# Nanobody variants against the regulator MtrR

The starting design is a 123-residue nanobody (VHH) with no reliably predicted position on its target, the HTH-type transcriptional regulator MtrR from Mycobacteriales. Nothing here is measured: all structures and effects on binding are computed.

Target sequence: MPRQEREQWILTAAADEFGDATFAASSMNGIAARAGVSKALVLAYFGSKEDLYAACVERAGERLATAIGEALAGSPARSEVAEAVLTAIFTTLENQRSDWPVLYDRTVPSGRAREAARRQRTILRAQAAAAVTRTLGAVGLSDDDDLSAATLVWENMVSALVQWWRHHPECSADEMAGRARRVLLALSDRAVDEL

Starting design: QVQLQESGGGLVQPGGSLRLSCAASGFKLKDYFMNWVRQAPGEGREWVSSIFVRDGVTYYADSVKGRFTIARDNVKNTLYLLMDSLKSDDTAVYYCARTPYGLPSNIRLFDSWGQGTQVTVSS

The two are predicted to dock like this:
């Protein structure tokens, strides 16, 4: 197996361990067991748990930010932006659903690993803020604090959907995108009715 | 209409400094990722640096990290690239580019480009 291919295999196993157990509760032995390799080999490739986690979040962040950016570059109509982004997110996560909880792990101690995760989350938040500003600004939501709050609501909604999805592994990415669309429309329709 | 106009290029000796400017019109910088991209003679376009203007978070290619600084002035609606410790490898046409949603390193997502400004580093 080429070194690059083995690195990706170990990263996949590590992301699953970190996502299932959190950074703090994960062990290099657990990661090595998931990957079917020795702990010594994992350390030879990545050096430390912290550096391995940093590599996991960098890979996850790059995959998601690329997919979201491509979906938005397709110039979806304002009414389709949320669905396009959700489809991109779920499709990207379909074979590595643990990437999302790895990106948002709150147990990572201060240092290089936390900074790597923060950097990636900052990119994703900036994409979300840009999309929220352009879509909700068009319907009159122009207050910067309202838009900031809406961005946070969006990020937490995605996290909740991924959390649900991890407990329902039989659902495909397409099913999740459709489910998310139906939930959002129902909430939106009810809000309009009460105005 | 969206327009980007670079300026500030020129001839400089190795180790020197230059500041590039990109004047933007037709949109507010703060709603976008803004980017510098360069193209050396006979080469493809190389991403250099980006900023998400609203939050001020900056990104740099490894080749320029520690030597180049991206900045903005929201009042003047102008993007800057401060280039220090210039090398002959930095000789290129430098373009300012915009994307609403793209990653710093994904040039395919840039929807508006300036005409470029020439930077030449030679002894």
């Amino acid at each position: 197996m080429p070194r690059q291919e083995r690195e990706q295999w170990i990263l996949t196993a590590a992301a699953d361990e970190f996502g299932d157990a959190t950074f703090a509760a994960s062990s290099m032995n657990g990661i090595a067991a998931r990957a079917g390799v020795s702990k010594a080999l994992v350390l030879a490739y990545f050096g430390s748990k912290e550096d391995l986690y940093a590599a996991c979040v960098e890979r996850a962040g790059e995959r998601l930010a690329t997919a979201i950016g491509e979906a938005l570059a397709g110039s979806p109509a304002r009414s389709e932006v949320a669905e396009a982004v959700l489809t991109a997110i779920f499709t990207t996560l379909e074979n590595q659903r643990s990437d999302w909880p790895v990106l948002y792990d709150r147990t990572v101690p201060s240092g290089r690993a936390r900074e790597a995760a923060r950097r990636q989350r900052t990119i994703l938040r900036a994409q979300a803020a840009a999309a929220v500003t352009r879509t909700l600004g068009a319907v009159g939501l122009s207050d910067d604090d309202d838009l900031s709050a809406a961005t946070l609501v969006w990020e937490n909604m995605v996290s909740a959907l991924v959390q649900w999805w991890r407990h329902h592994p039989e659902c495909s990415a397409d099913e999740m995108a459709g489910r998310a669309r139906r939930v959002l429309l129902a909430l939106s329709d009810r809000a309009v009715d009460e105005l | 209409q969206v327009q980007l106009q670079e300026s500030g290029g020129g001839l400089v000796q190795p180790g020197g400094s230059l500041r590039l400017s990109c004047a933007a019109s037709g949109f507010k910088l703060k709603d976008y990722f803004m980017n510098w991209v360069r193209q050396a003679p006979g080469e493809g376009r190389e991403w250099v640096s980006s900023i998400f203007v609203r939050d001020g978070v900056t990104y740099y290619a490894d080749s320029v990290k520690g030597r180049f600084t991206i900045a903005r002035d929201n009042v003047k609606n102008t993007l800057y690239l401060l280039m220090d410790s210039l090398k002959s490898d930095d000789t290129a046409v430098y373009y300012c580019a915009r994307t609403p949603y793209g990653l710093p390193s994904n040039i395919r997502l840039f929807d508006s480009w300036g005409q470029g400004t020439q930077v030449t580093v030679s002894s």

Residues are numbered sequentially along each chain, without an antibody numbering scheme. Every substitution is made in the binder, on the running best, which at first is the starting design.

## 1. R54K and Y101P

This design changes R54 in CDR2 to lysine and Y101 in CDR3 to proline, with the partners of both old residues unknown. The predicted interaction loses strength against the running best. The binder's placement stays uncertain, and neither substitution can be blamed alone.

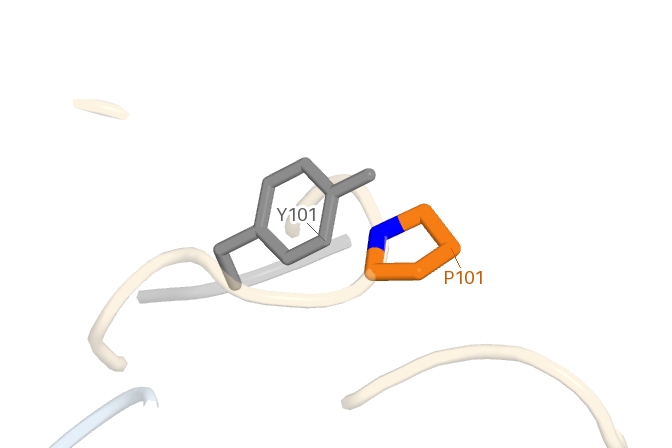
Y101P, with the old binder overlaid on the new pose and no target residue near enough to draw; close-ups show old side chains in gray, new ones in orange and target residues in blue. Throughout, dashed lines are the polar contacts of just the one model drawn; the text counts only contacts that most of the models share.

## 2. L103D

Aspartate replaces L103 in CDR3, a leucine whose contacts cannot be assigned. As modelled, this leaves the binder no more or less sticky toward the target. No dependable pose emerges to explain the tolerance for charge, and leucine stays.

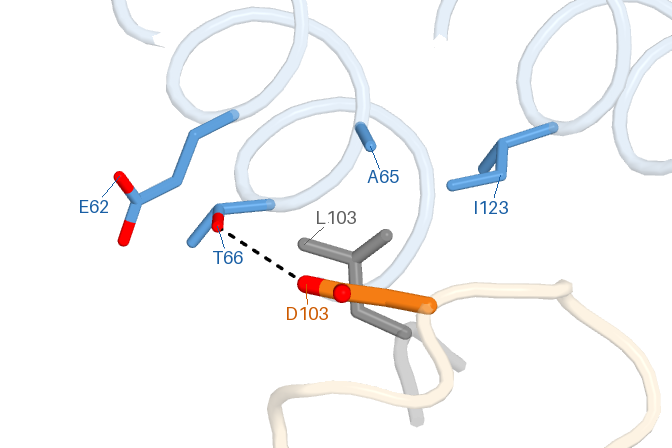
L103D with target residues E62, A65, T66 and I123.

## 3. D55Y

D55 in CDR2, also without known partners, trades its carboxylate for a tyrosine ring. When you put D55Y into the binder, predicted affinity falls. Lost charge or added bulk could be responsible, but the placement is too uncertain to say.

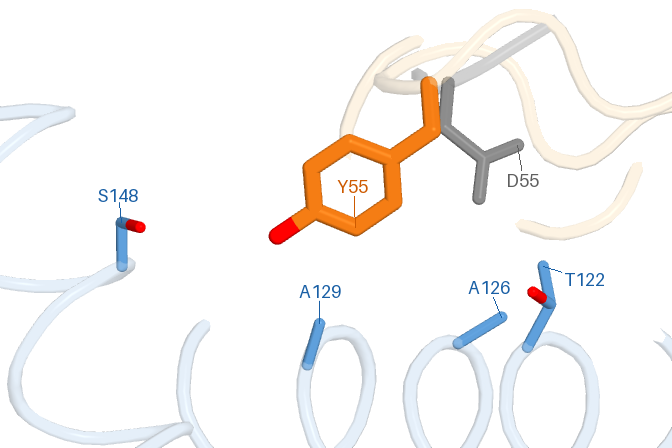
D55Y with target residues T122, A126, A129 and S148.

## 4. F52Y

F52Y adds a hydroxyl to a CDR2 ring whose contacts are undetermined. Versus the running best, this variant is predicted to be the stronger binder, and it is carried forward. The nanobody now takes a definite position, with Y52 against target T122 and A126. The ring's polar tip may suit this partly polar helix surface, though no specific hydrogen bond accounts for the gain.

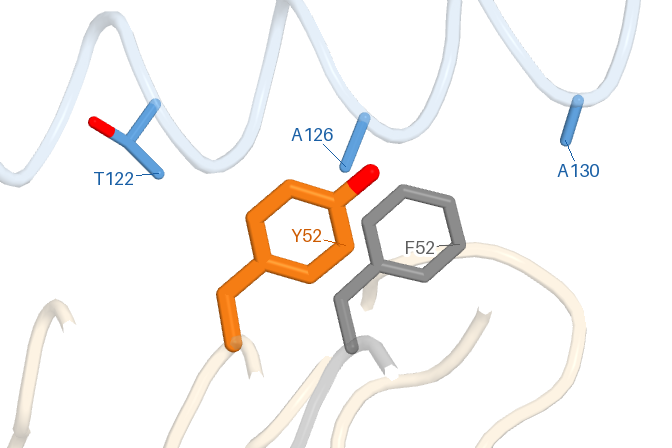
F52Y with target residues T122, A126 and A130.

## 5. L109K

L109 in CDR3, which rests on target G69, becomes lysine. With this substitution, the binder is expected to bind worse. K109 only grazes target G69, E70 and A73, forming no salt bridge with the glutamate. Glycine leaves the helix backbone exposed, and a flexible, charged chain probably covers it less well than leucine.

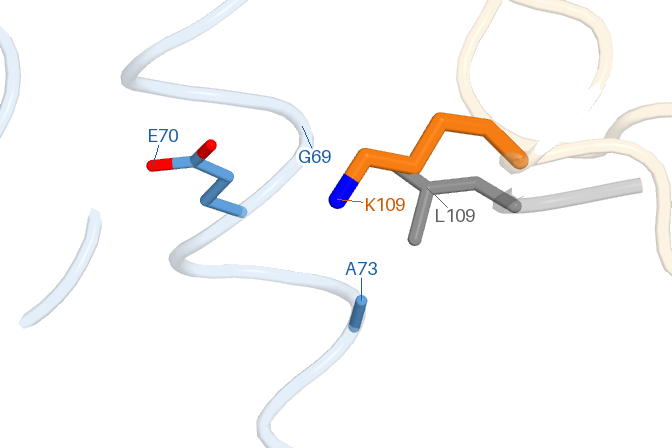
L109K with target residues G69, E70 and A73.

## 6. F33Y

F33 in CDR1 lies against target I123 and A126, and F33Y gives it a hydroxyl. The computed interaction is far weaker than that of the running best. The binder loses its defined position, perhaps because this nonpolar patch offers the hydroxyl neither room nor a partner.

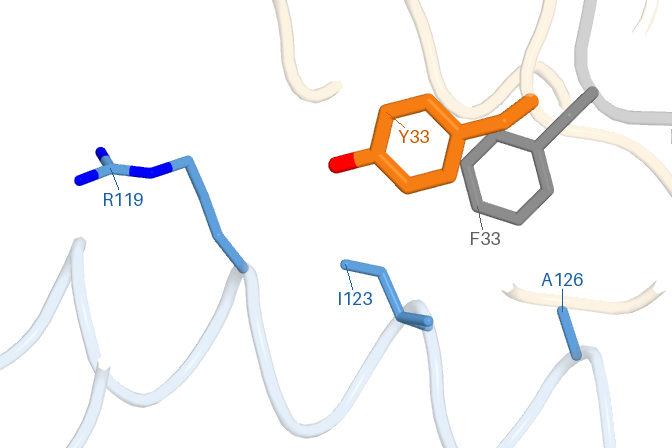
F33Y with target residues R119, I123 and A126.

## 7. Y59E

Glutamate replaces Y59 in CDR2, which hydrogen-bonds to the backbone of target R119 and packs against R119 and I123. In the prediction, this renders the binder much less sticky, with no reliable pose. Although glutamate could in principle pair with arginine, it probably cannot reproduce the tyrosine's reach and packing surface.

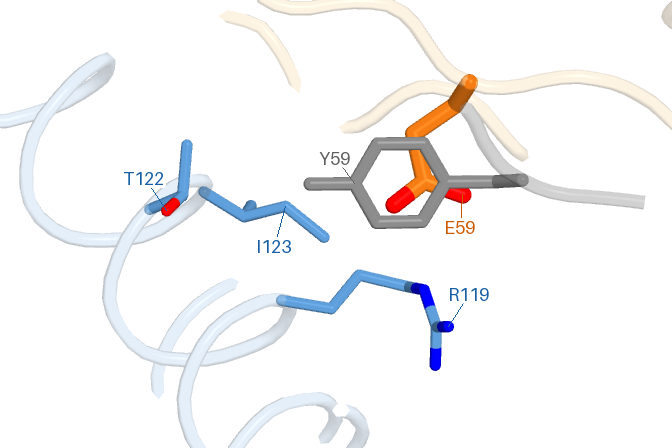
Y59E with target residues R119, T122 and I123.

## 8. L103F

Binder L103, now seen to contact target A65 and T66, becomes phenylalanine. With the ring in place, predicted affinity holds, and leucine is retained. F103 keeps only the contact with A65, so its extra size seems to buy no useful packing.

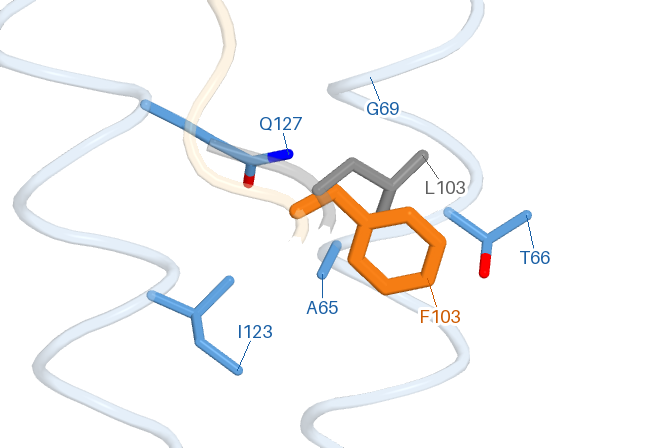
L103F with target residues A65, T66, G69, I123 and Q127.

## 9. L109W

Tryptophan replaces L109, the leucine over target G69. The variant is modelled as the stronger binder and becomes the running best. W109 spans target G69, E70 and A73, suggesting that a broad, flat ring suits the shallow surface left by glycine and alanine. Elsewhere, binder K30 gains a salt bridge with target D144, while binder L103 slips off target T66.

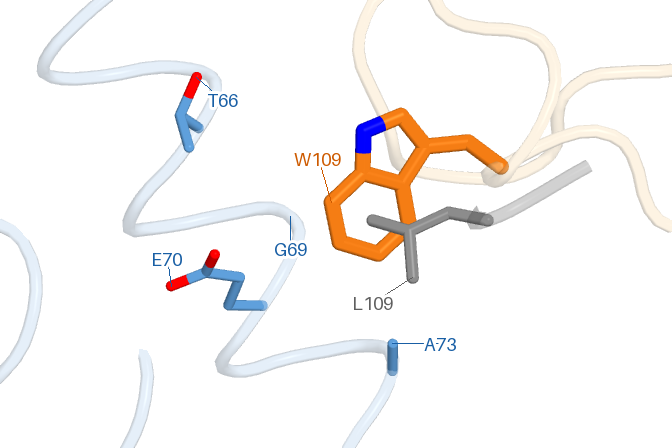
L109W with target residues T66, G69, E70 and A73.

## 10. T58W

T58 in CDR2, whose backbone hydrogen-bonds to target R119, becomes tryptophan. If T58W is made, the binder is predicted to bind far worse. W58 finds no lasting contact, binder V57 comes off target R119, and binder Y59 comes off target I123. The bulky replacement probably disturbs the segment that positions both neighbours.

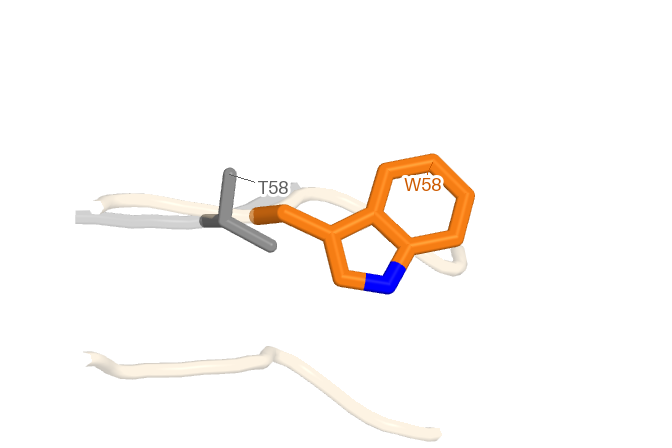
T58W, with no target residue near enough to draw.

## 11. Y59R and G102M

Arginine replaces Y59, the partner of target R119 and I123, while methionine replaces G102 in CDR3, which just brushes target Q127. The modelled interaction loses a great deal of strength against the running best, and the pose becomes uncertain. Repulsion from target R119 and crowding at the former glycine are both plausible, but this design cannot separate them.

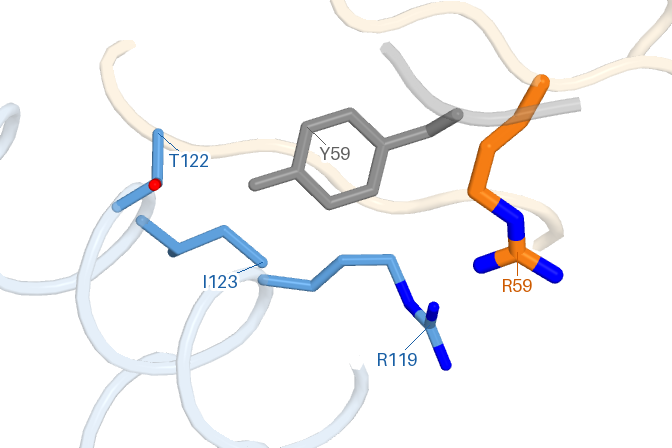
Y59R with target residues R119, T122 and I123.

## 12. W109N

Binder W109, covering target G69, E70 and A73, shrinks to asparagine. This makes the binder less sticky in the computation. N109 has no stable contact, and binder R108 loses its salt bridge with target E70, although binder Y101 picks up target A130. The small amide is probably unable to cover the helix as the indole does.

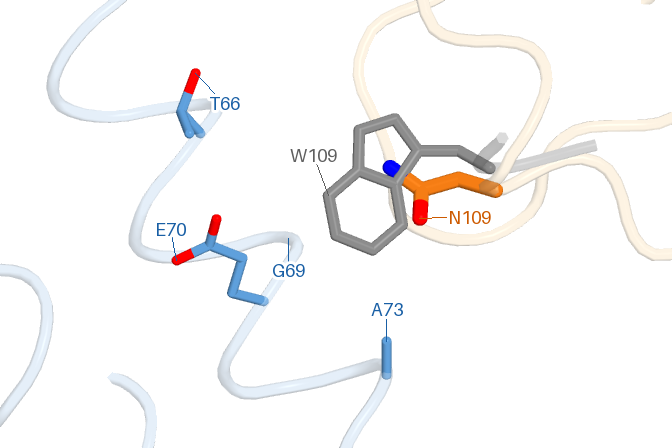
W109N with target residues T66, G69, E70 and A73.

## 13. P100E and F110Y

Two CDR3 residues change: P100, in marginal contact with target A130, becomes glutamate, and F110, with no consistent target partner, becomes tyrosine. When you put both in, predicted affinity rises, and the pair is carried forward.

E100 packs against target A130, while Y110 still makes no regular contact. Binder Y101 gains packing with target Q127, and binder L103 with target E62. The loop may settle more closely onto the helices, but neither substitution can take sole credit.

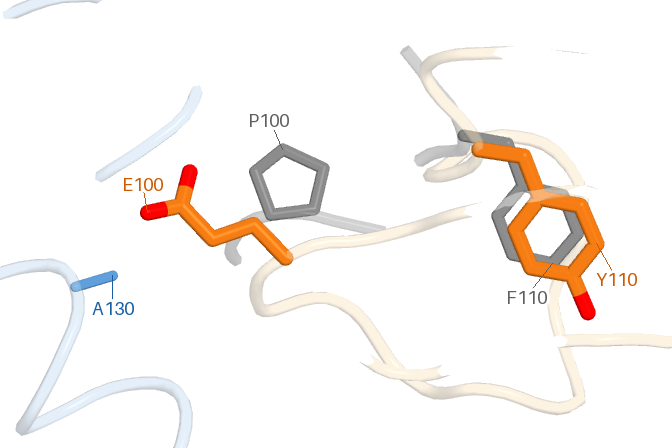
P100E and F110Y with target residue A130.

## 14. R54G

R54G removes the CDR2 side chain that forms a salt bridge with target D144. Versus the running best, the variant is predicted to be a much weaker binder. G54 makes no sustained contact, and a new hydrogen bond from binder D55 to target T122 does not compensate. The missing charge pair is the likely cause, possibly along with a looser loop.

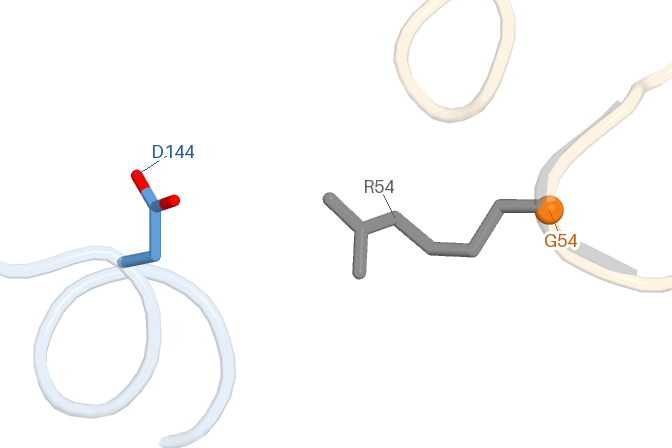
R54G with target residue D144.

## 15. V57W

V57 in CDR2, seated against target R119 and T122, becomes tryptophan. The resulting nanobody is expected to bind far worse. W57 keeps target T122 but exchanges R119 for R118. Binder Y101 gains a hydrogen bond to target R134, while binder E100 and L103 lose target A130 and E62, respectively. These scattered changes suggest that the large ring shifts the whole binder.

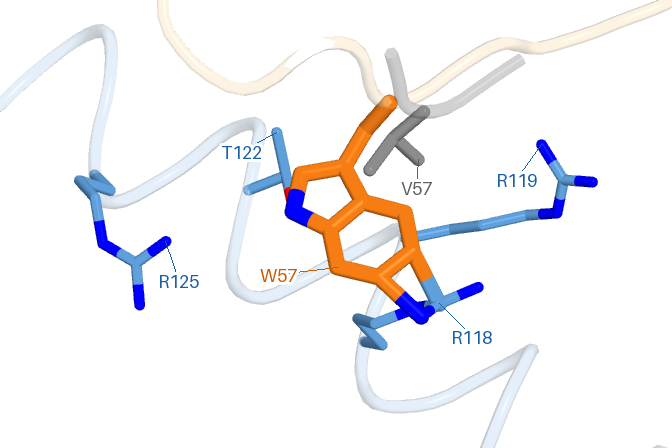
V57W with target residues R118, R119, T122 and R125.

## 16. Y52F

Y52F takes the hydroxyl back off the ring that lies on target T122 and A126. The predicted interaction weakens sharply against the running best. F52 touches the same residues, so the contacts do not explain the drop. Together with design 4, the result points to a role for the hydroxyl itself.

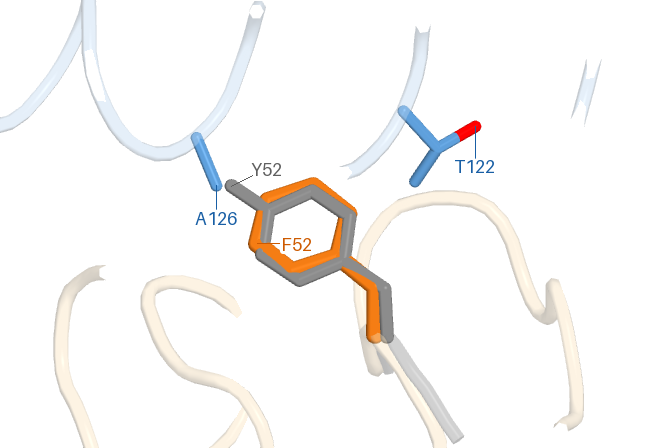
Y52F with target residues T122 and A126.

## 17. W109H

Histidine replaces W109, which in the running best rests on target G69 and E70. As modelled, this renders the binder far less sticky. H109 merely skims target G69, E70 and A73. Binder D55 also loses its salt bridge with target R125, and binder L103 leaves target E62. A smaller, more polar ring apparently cannot stand in for the indole.

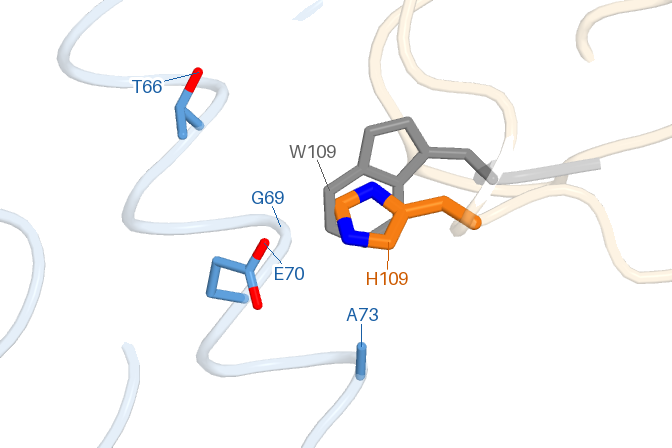
W109H with target residues T66, G69, E70 and A73.

## 18. E100M

Binder E100, in contact with target A130, becomes methionine. With this substitution, computed affinity stays about level, and glutamate is kept. M100 makes no persistent contact, so neither the charge nor the packing on A130 appears essential. The gain in design 13 may instead reflect removing proline, adding Y110, or both.

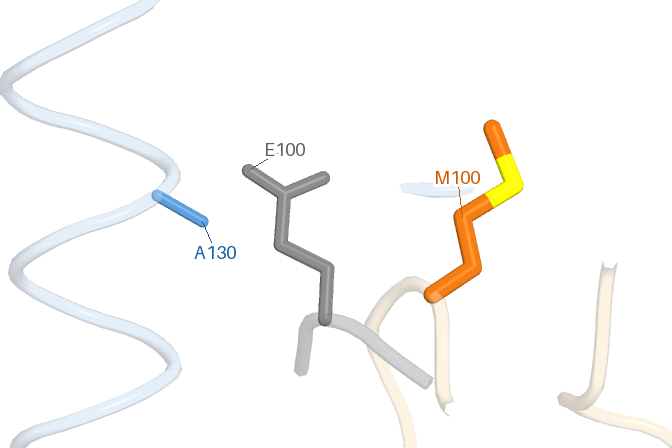
E100M with target residue A130.

## The best design and what the target wants

Design 13 ranks highest overall. It carries F52Y, P100E, L109W and F110Y, has a confidently modelled interface, and is predicted to bind far better than the start.

Final design: QVQLQESGGGLVQPGGSLRLSCAASGFKLKDYFMNWVRQAPGEGREWVSSIYVRDGVTYYADSVKGRFTIARDNVKNTLYLLMDSLKSDDTAVYYCARTEYGLPSNIRWYDSWGQGTQVTVSS

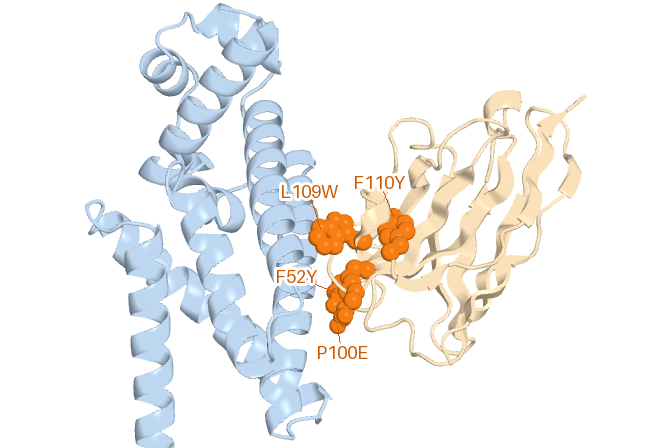
The whole final complex, with the target in pale blue, the binder in pale orange and side chains that differ from the start as orange spheres.

The predictions favor closely fitted aromatic side chains along the target helix that includes R119, T122, I123, A126 and Q127. On the binder, that means phenylalanine at 33 and tyrosine at 52 and 59, with compact V57 and T58 alongside. Binder P104 adds packing on target I123, and binder Y101 links target Q127 with G69 and L72, though neither is varied alone.

Over target G69 and E70, the favored side chain is a broad, largely nonpolar tryptophan at binder position 109. Salt bridges complete the interface: binder K30 and R54 with target D144, binder D55 with target R125, and binder R108 with target E70. Of these, R54 has the most direct support. Binder D31 sits near the like-charged target D144, with untested consequences.

Binder positions 100 and 103 tolerate some variation. The predictions argue against a hydroxyl on the ring at 33 or its removal at 52, glycine at 54, tyrosine at 55, tryptophan at 57 or 58, glutamate at 59, and smaller polar or charged side chains at 109.